# Mutating an antibody against a peptidase S74 domain-containing protein

How does an antibody grip a surface where small, nonpolar side chains on helices sit beside loops with exposed backbone and charges of both signs? It must cover the greasy parts while replacing the hydrogen bonds that polar groups make with water. That is the problem posed by this site on a peptidase S74 domain-containing protein from Actinomycetes. All structures here are modelled, and every effect on binding is a prediction rather than a measurement.

Target sequence: MEPVTPAPASPSAPPPVSGGAEGEPVDGHRVLDAVAALPISTWRYQWEPEGVRHLGPMAQDWQSVIGLGADGRTIPTVDAIGVLLTSVQALERRVRELEGRLGRLTGVPGPPGPGG

Starting antibody Fv: VH: QVQLVQSGAEVKKPGASVKVSCKASGYTFKYSVISWVRQAPGQGIEWMGWIKPIVGIANYAQKVQGRVTMTTDRSTSTAYMDLRSLRSDDTAVYYCARTPISTRRRPLDNGAMDVWGQGTTVTVSS VL: DVVMTQSPLSLPVTLGQPASISCRSSQSVVNSGGDNTLNWFQQRPGQSPRRLIYKASNRASGVPDRFSGSGSGTDFTLKISRVEAEDVGFYYCMQSLGNTPTFGGGTKVEIK

Numbering is sequential along each chain. Antibody residues carry HC (heavy chain) or LC (light chain), and residues without a prefix belong to the target. Each round mutates the parent, the best design so far.

Initially, CDR-H2 and CDR-H3 cover the target's helices, while CDR-L1 and CDR-L3 meet Q60, Q63 and the loop from G67 to R73.

## Round 1: HC I101N and HC R104Y

Does pairing HC I101N with HC R104Y sacrifice binding strength? Yes, the predicted loss is large. In the parent's CDR-H3, HC I101 rests against S64 and V65, while HC R104 makes a backbone hydrogen bond to A37 and lies along L38 and P39. Asparagine may suit that nonpolar contact poorly, but the variant has no reliable pose, and neither mutation can be singled out.

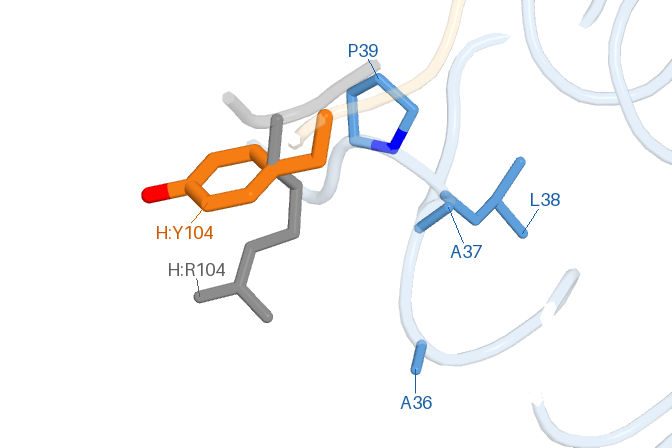
HC R104Y near A37, L38 and P39, with the old side chain gray, the new one orange and target residues blue. Only one of the repeated predictions is pictured each time, with dashes for its possible hydrogen bonds; a bond that most other predictions lack is treated as absent in the text.

## Round 2: HC K52Y and HC R104S

Would HC K52Y with HC R104S hurt the antibody's hold? Yes, it is predicted to hurt. HC K52, in CDR-H2, hydrogen-bonds to the Q63 backbone and leans on I66. Both mutations remove a long, positive side chain, but the model cannot place the variant confidently, so their effects remain entangled.

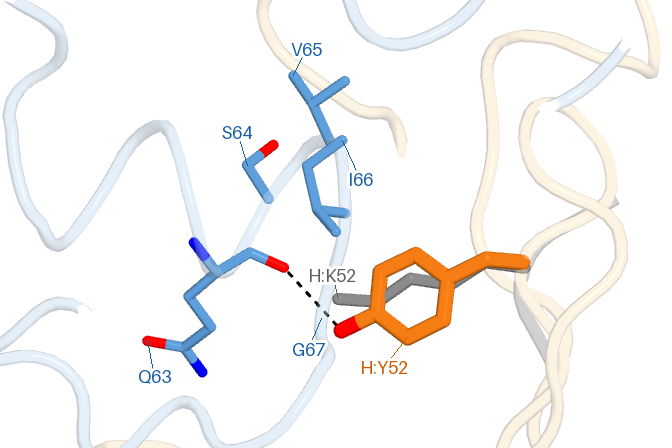
HC K52Y beside Q63, S64 and I66.

## Round 3: HC K52R

In deciding what to keep, should we expect HC K52R to bind worse than the parent? No, about the same. Arginine preserves the bond to the Q63 backbone, adds one to the S64 backbone and touches G67 as well as I66. Lost contacts, HC V55 with I66 and LC N99 with the A70 backbone, may offset this. The parent stays.

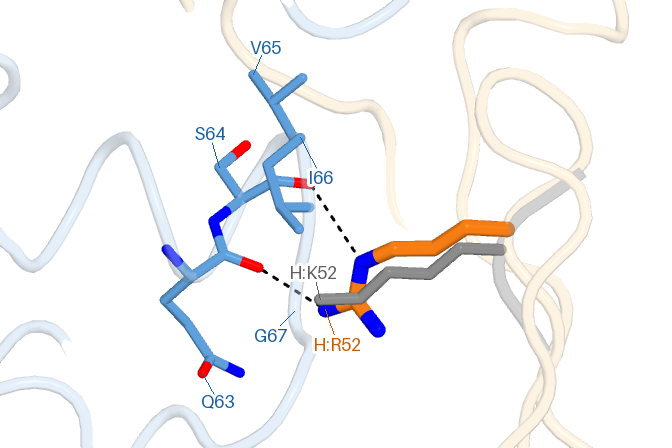
HC K52R beside Q63, S64, I66 and G67.

## Round 4: LC G34Y and LC G98Y

Does combining LC G34Y and LC G98Y cost binding strength? Yes, a great deal in the prediction. LC G34, in CDR-L1, only grazes Q46, while LC G98, in CDR-L3, bonds to Q63 through its backbone. Either ring could crowd its loop, but there is no dependable pose to check.

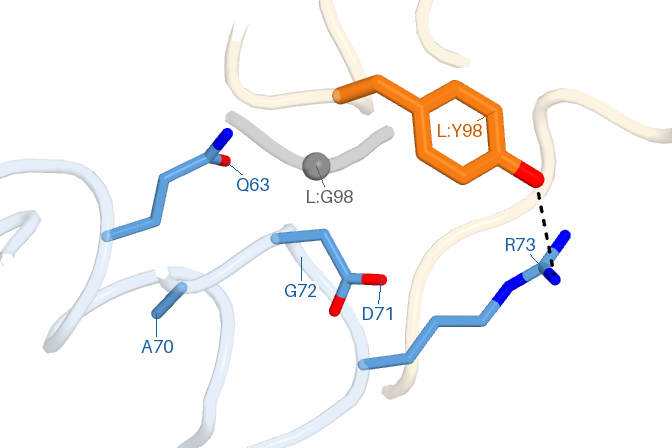
LC G98Y near Q63, D71 and R73.

## Round 5: LC N31D

Would LC N31D weaken the grip? Yes, it is predicted to weaken it severely. LC N31 merely brushes Q60, G72 and R73, and the variant has no trustworthy pose, so contacts do not explain the loss. Trading an amide for a negative charge might disturb CDR-L1.

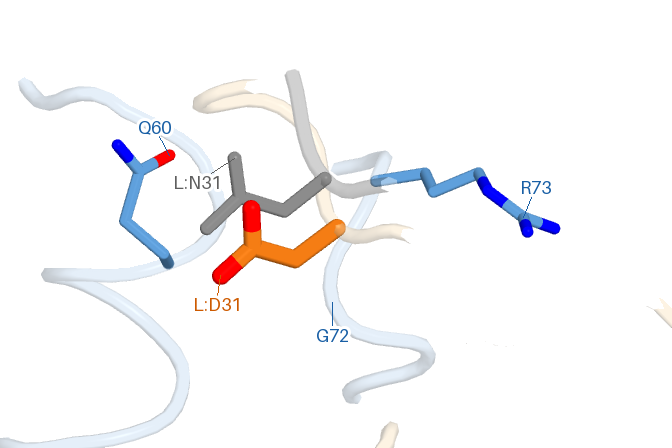
LC N31D near Q60, G72 and R73.

## Round 6: LC S32Y and LC L97H

Should the variant with LC S32Y and LC L97H bind worse than the parent? Yes, far worse, the model predicts. LC S32 hydrogen-bonds to Q60 and the G72 backbone and touches R73, while LC L97 covers G72 and R73. Both mutations alter the hold on the same target loop, and with no confident structure, either could be responsible.

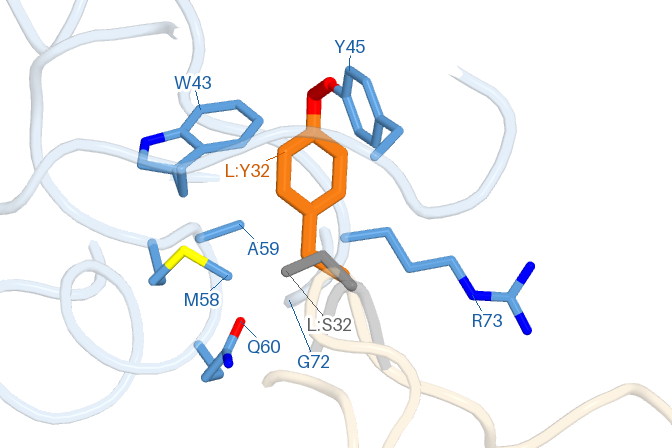
LC S32Y among W43, Y45, M58, Q60 and R73.

## Round 7: HC K52R and LC S32H

Does HC K52R together with LC S32H sacrifice binding strength? No, predicted strength improves. HC R52 keeps the Q63 bond and I66 contact and adds G67. LC H32 gives up serine's bond to Q60, but nestles against W43, M58, A59 and R73 and bonds to the backbones of A59 and G72. The LC G33 backbone now engages Q60.

Since HC K52R alone is neutral, histidine probably drives the gain, with a compact ring that both packs and hydrogen-bonds. Both mutations enter the new parent.

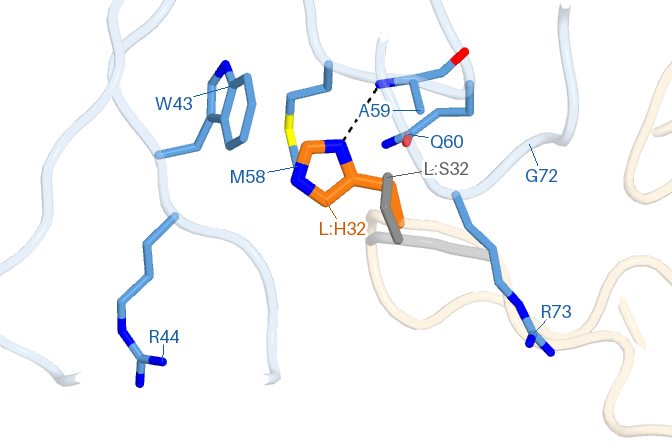
LC S32H among W43, M58, A59, G72 and R73.

## Round 8: LC D35Y

Would LC D35Y hurt how the antibody sticks? No, the prediction shows no real effect. Neither side chain at this CDR-L1 position touches the target consistently, which may explain the indifference. LC H32 gains a bond to the R44 backbone, but the parent stays.

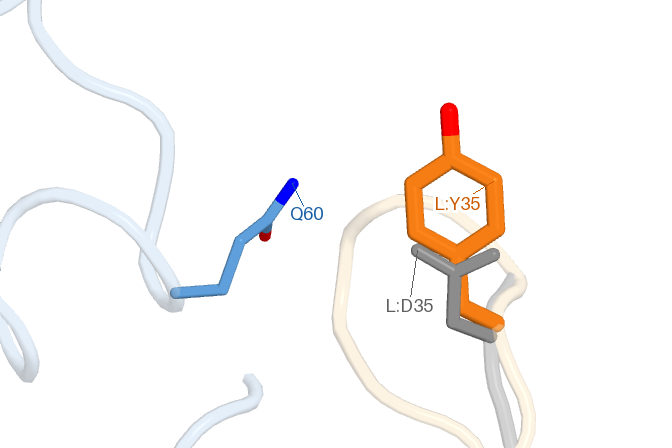
LC D35Y with Q60.

## Round 9: LC G34Y

Should we expect LC G34Y to bind worse than the parent? No, it is predicted to bind better. Where glycine hardly reaches Q46, tyrosine packs against it, plausibly offering a broad face to the glutamine. HC V33 and HC R52 also gain contact with S64, and framework residue HC R74 forms a salt bridge with D33, although the LC S28 and LC S96 backbones lose bonds to R73 and Q63, respectively.

This becomes the parent. It also casts suspicion on LC G98Y in round 4, though the background differs.

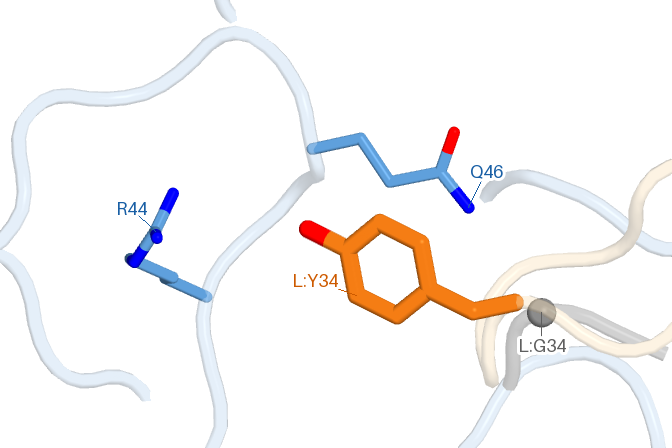
LC G34Y beside R44 and Q46.

## Round 10: LC Y34Q and LC G98R

Does LC Y34Q with LC G98R give up binding strength? Yes, the computed drop is steep. LC Q34 replaces ring packing on Q46 with a hydrogen bond. LC R98 keeps its backbone bond to Q63 and forms a salt bridge with D71, but sits close to the positive R73. LC V30, LC N31 and LC N99 lose hydrogen bonds. The missing ring, charge repulsion and loop distortion could each contribute.

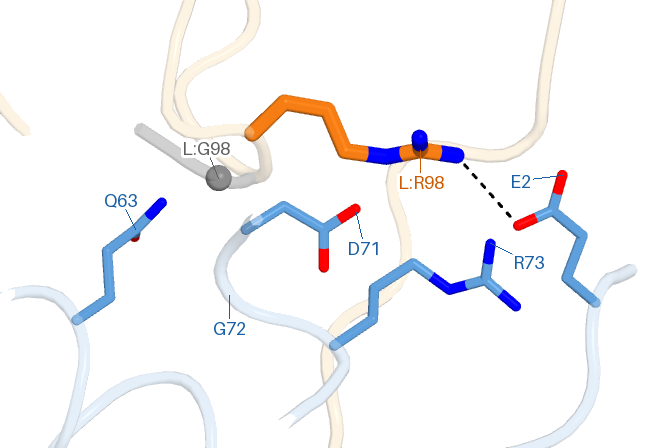
LC G98R near Q63, D71 and R73.

## Round 11: HC T103A and LC G98K

Would HC T103A plus LC G98K hurt binding? Yes, it is predicted to hurt badly. Shortening HC T103 in CDR-H3 nearly erases its contact with A37. LC K98 pairs with D71 but approaches R73, and its backbone bond to Q63 disappears. Neither mutation is isolated, but again a salt bridge to D71 fails to rescue the design.

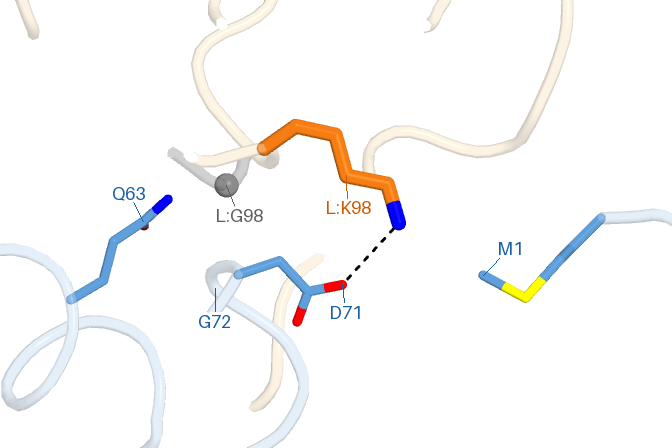
LC G98K near Q63, D71 and G72.

## Round 12: LC H32S

Should the reversion LC H32S bind worse than the parent? Yes, far worse by prediction. Serine recovers its bond to Q60, but abandons the packing against W43, Y45, M58 and A59 and the bonds to the R44 and A59 backbones. This single mutation supports the inference that histidine anchors CDR-L1 by filling a pocket.

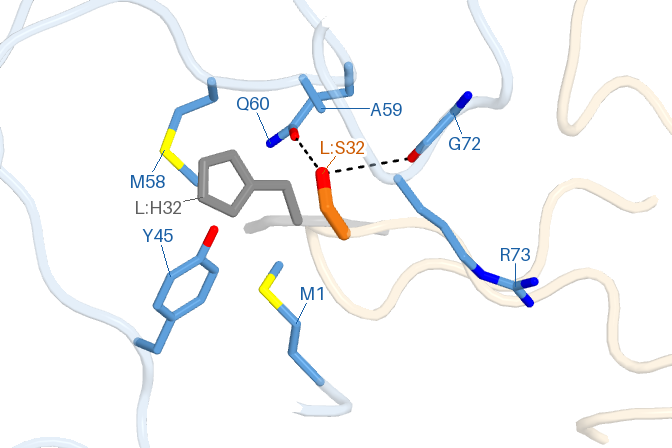
LC H32S near Y45, M58, A59 and Q60.

## Round 13: HC V33F

Does HC V33F sacrifice binding strength? Yes, heavily, according to the model. Both side chains touch S64 from CDR-H1, but with phenylalanine, HC R52 loses its packing on S64 and I66, and HC V55 leaves V31. The larger ring probably displaces neighboring CDR-H2.

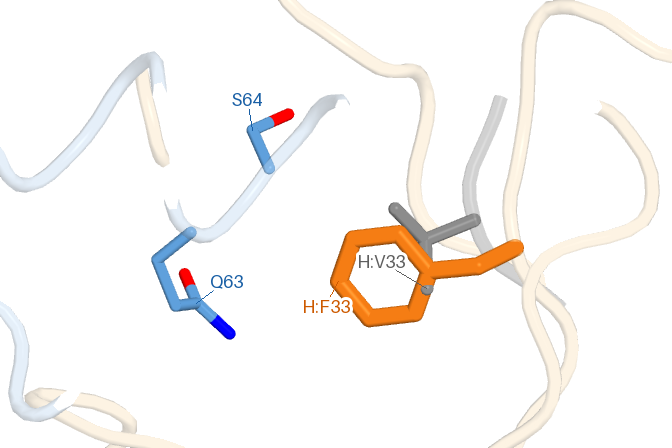
HC V33F beside Q63 and S64.

## Round 14: LC S96G

Would LC S96G loosen the antibody's hold? Yes, the predicted damage is large. Serine and glycine alike only skim Q63, and the scattered changes elsewhere, including loss of the LC N31 bond to Q46, offer no clear explanation. Glycine may leave CDR-L3 too flexible.

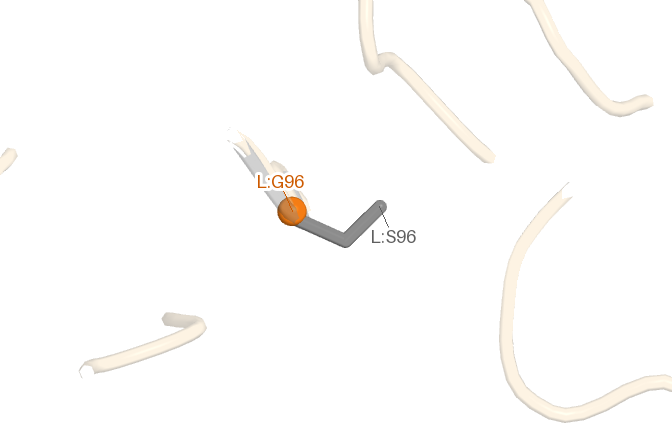
LC S96G, with no target residue close enough to be drawn.

## Round 15: HC R52M

Should we expect HC R52M to bind worse than the parent? Yes, much worse, and without a credible modelled pose. HC R52 bonds to the Q63 backbone and lies against S64, I66 and G67. Methionine is long but uncharged and cannot donate that bond. Since lysine also serves here, the position seems to need a flexible, positive donor.

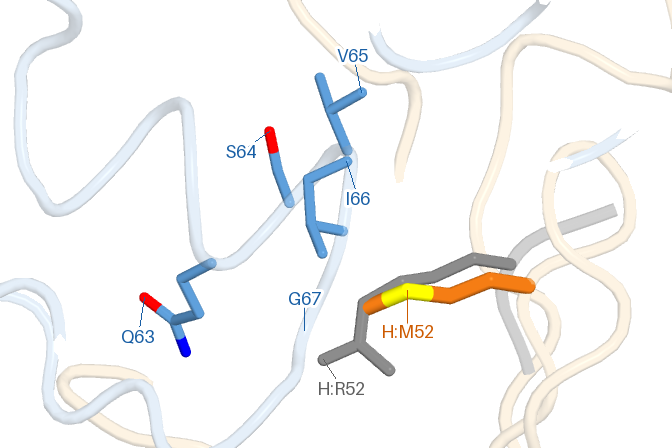
HC R52M beside Q63, S64, I66 and G67.

## Round 16: LC V30I and LC G98L

Does LC V30I with LC G98L cost binding strength? Yes, predicted binding is weaker. LC I30, in CDR-L1, loses valine's backbone bond to R73. LC L98 keeps the Q63 bond and touches D71, while LC N99 loses its packing on A70. Extra bulk may shift both loops, though the mutations cannot be judged separately.

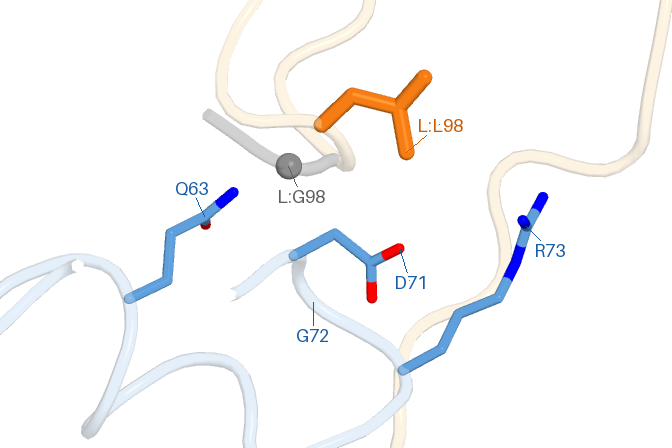
LC G98L near Q63, D71 and R73.

## Round 17: HC V55D and HC R104V

Would HC V55D with HC R104V hurt binding? Yes, it is predicted to hurt greatly. In the parent, HC V55 covers V31 and A34, and HC R104 bonds backbone to backbone with A37. Burying aspartate against that nonpolar patch is likely costly, but no reliable pose emerges, and HC R104V may share the blame.

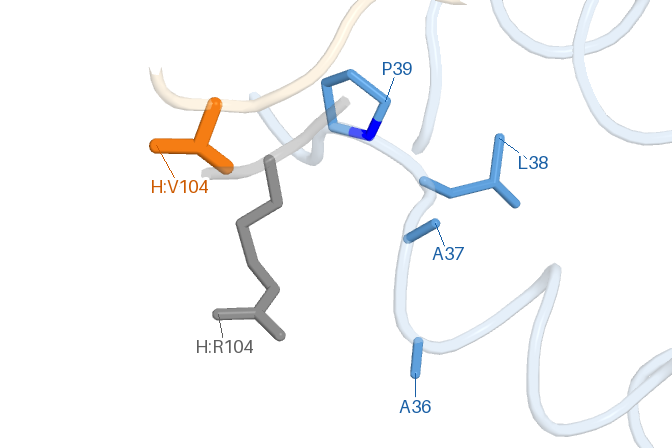
HC R104V near A37, L38 and P39, with the variant laid onto the parent's pose.

## What this target wants from a binder

The best design comes from round 9 and carries HC K52R, LC S32H and LC G34Y. It is predicted to bind far better than the start, with a confidently modelled interface.

Final sequence: VH: QVQLVQSGAEVKKPGASVKVSCKASGYTFKYSVISWVRQAPGQGIEWMGWIRPIVGIANYAQKVQGRVTMTTDRSTSTAYMDLRSLRSDDTAVYYCARTPISTRRRPLDNGAMDVWGQGTTVTVSS VL: DVVMTQSPLSLPVTLGQPASISCRSSQSVVNHGYDNTLNWFQQRPGQSPRRLIYKASNRASGVPDRFSGSGSGTDFTLKISRVEAEDVGFYYCMQSLGNTPTFGGGTKVEIK

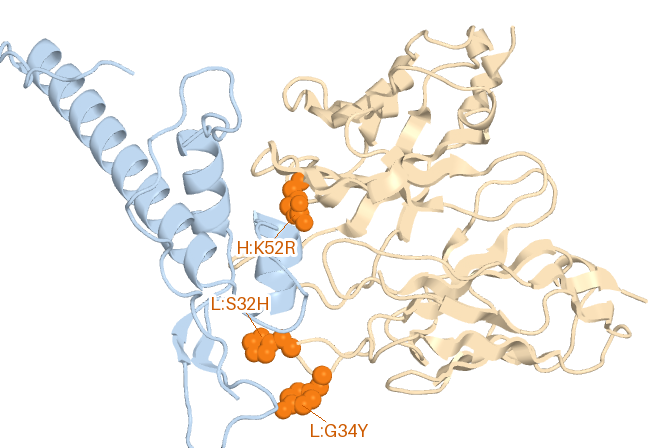
The final complex, with the target pale blue, the antibody pale orange and side chains that differ from the start as orange spheres.

The predictions favor histidine at LC 32, packing among W43, Y45, M58 and A59 while bonding to target backbone, and tyrosine at LC 34 against Q46. At HC 52 they favor arginine or lysine, donating to the Q63 backbone, with compact valine nearby at HC 33.

Nonpolar HC I54, HC V55, HC I57 and HC I101 cover the helices and adjoining L68, while HC T103 and HC R104 hold A37. The case for keeping these is less direct, since none is mutated alone.

The predictions also favor retaining LC N31 and LC S96 despite their modest starting contacts, and glycine at LC 98, where every replacement appears in a poorer double mutant. They discourage bulk at HC 33, loss of the donor at HC 52, and chasing D71 with a positive charge that also lands beside R73.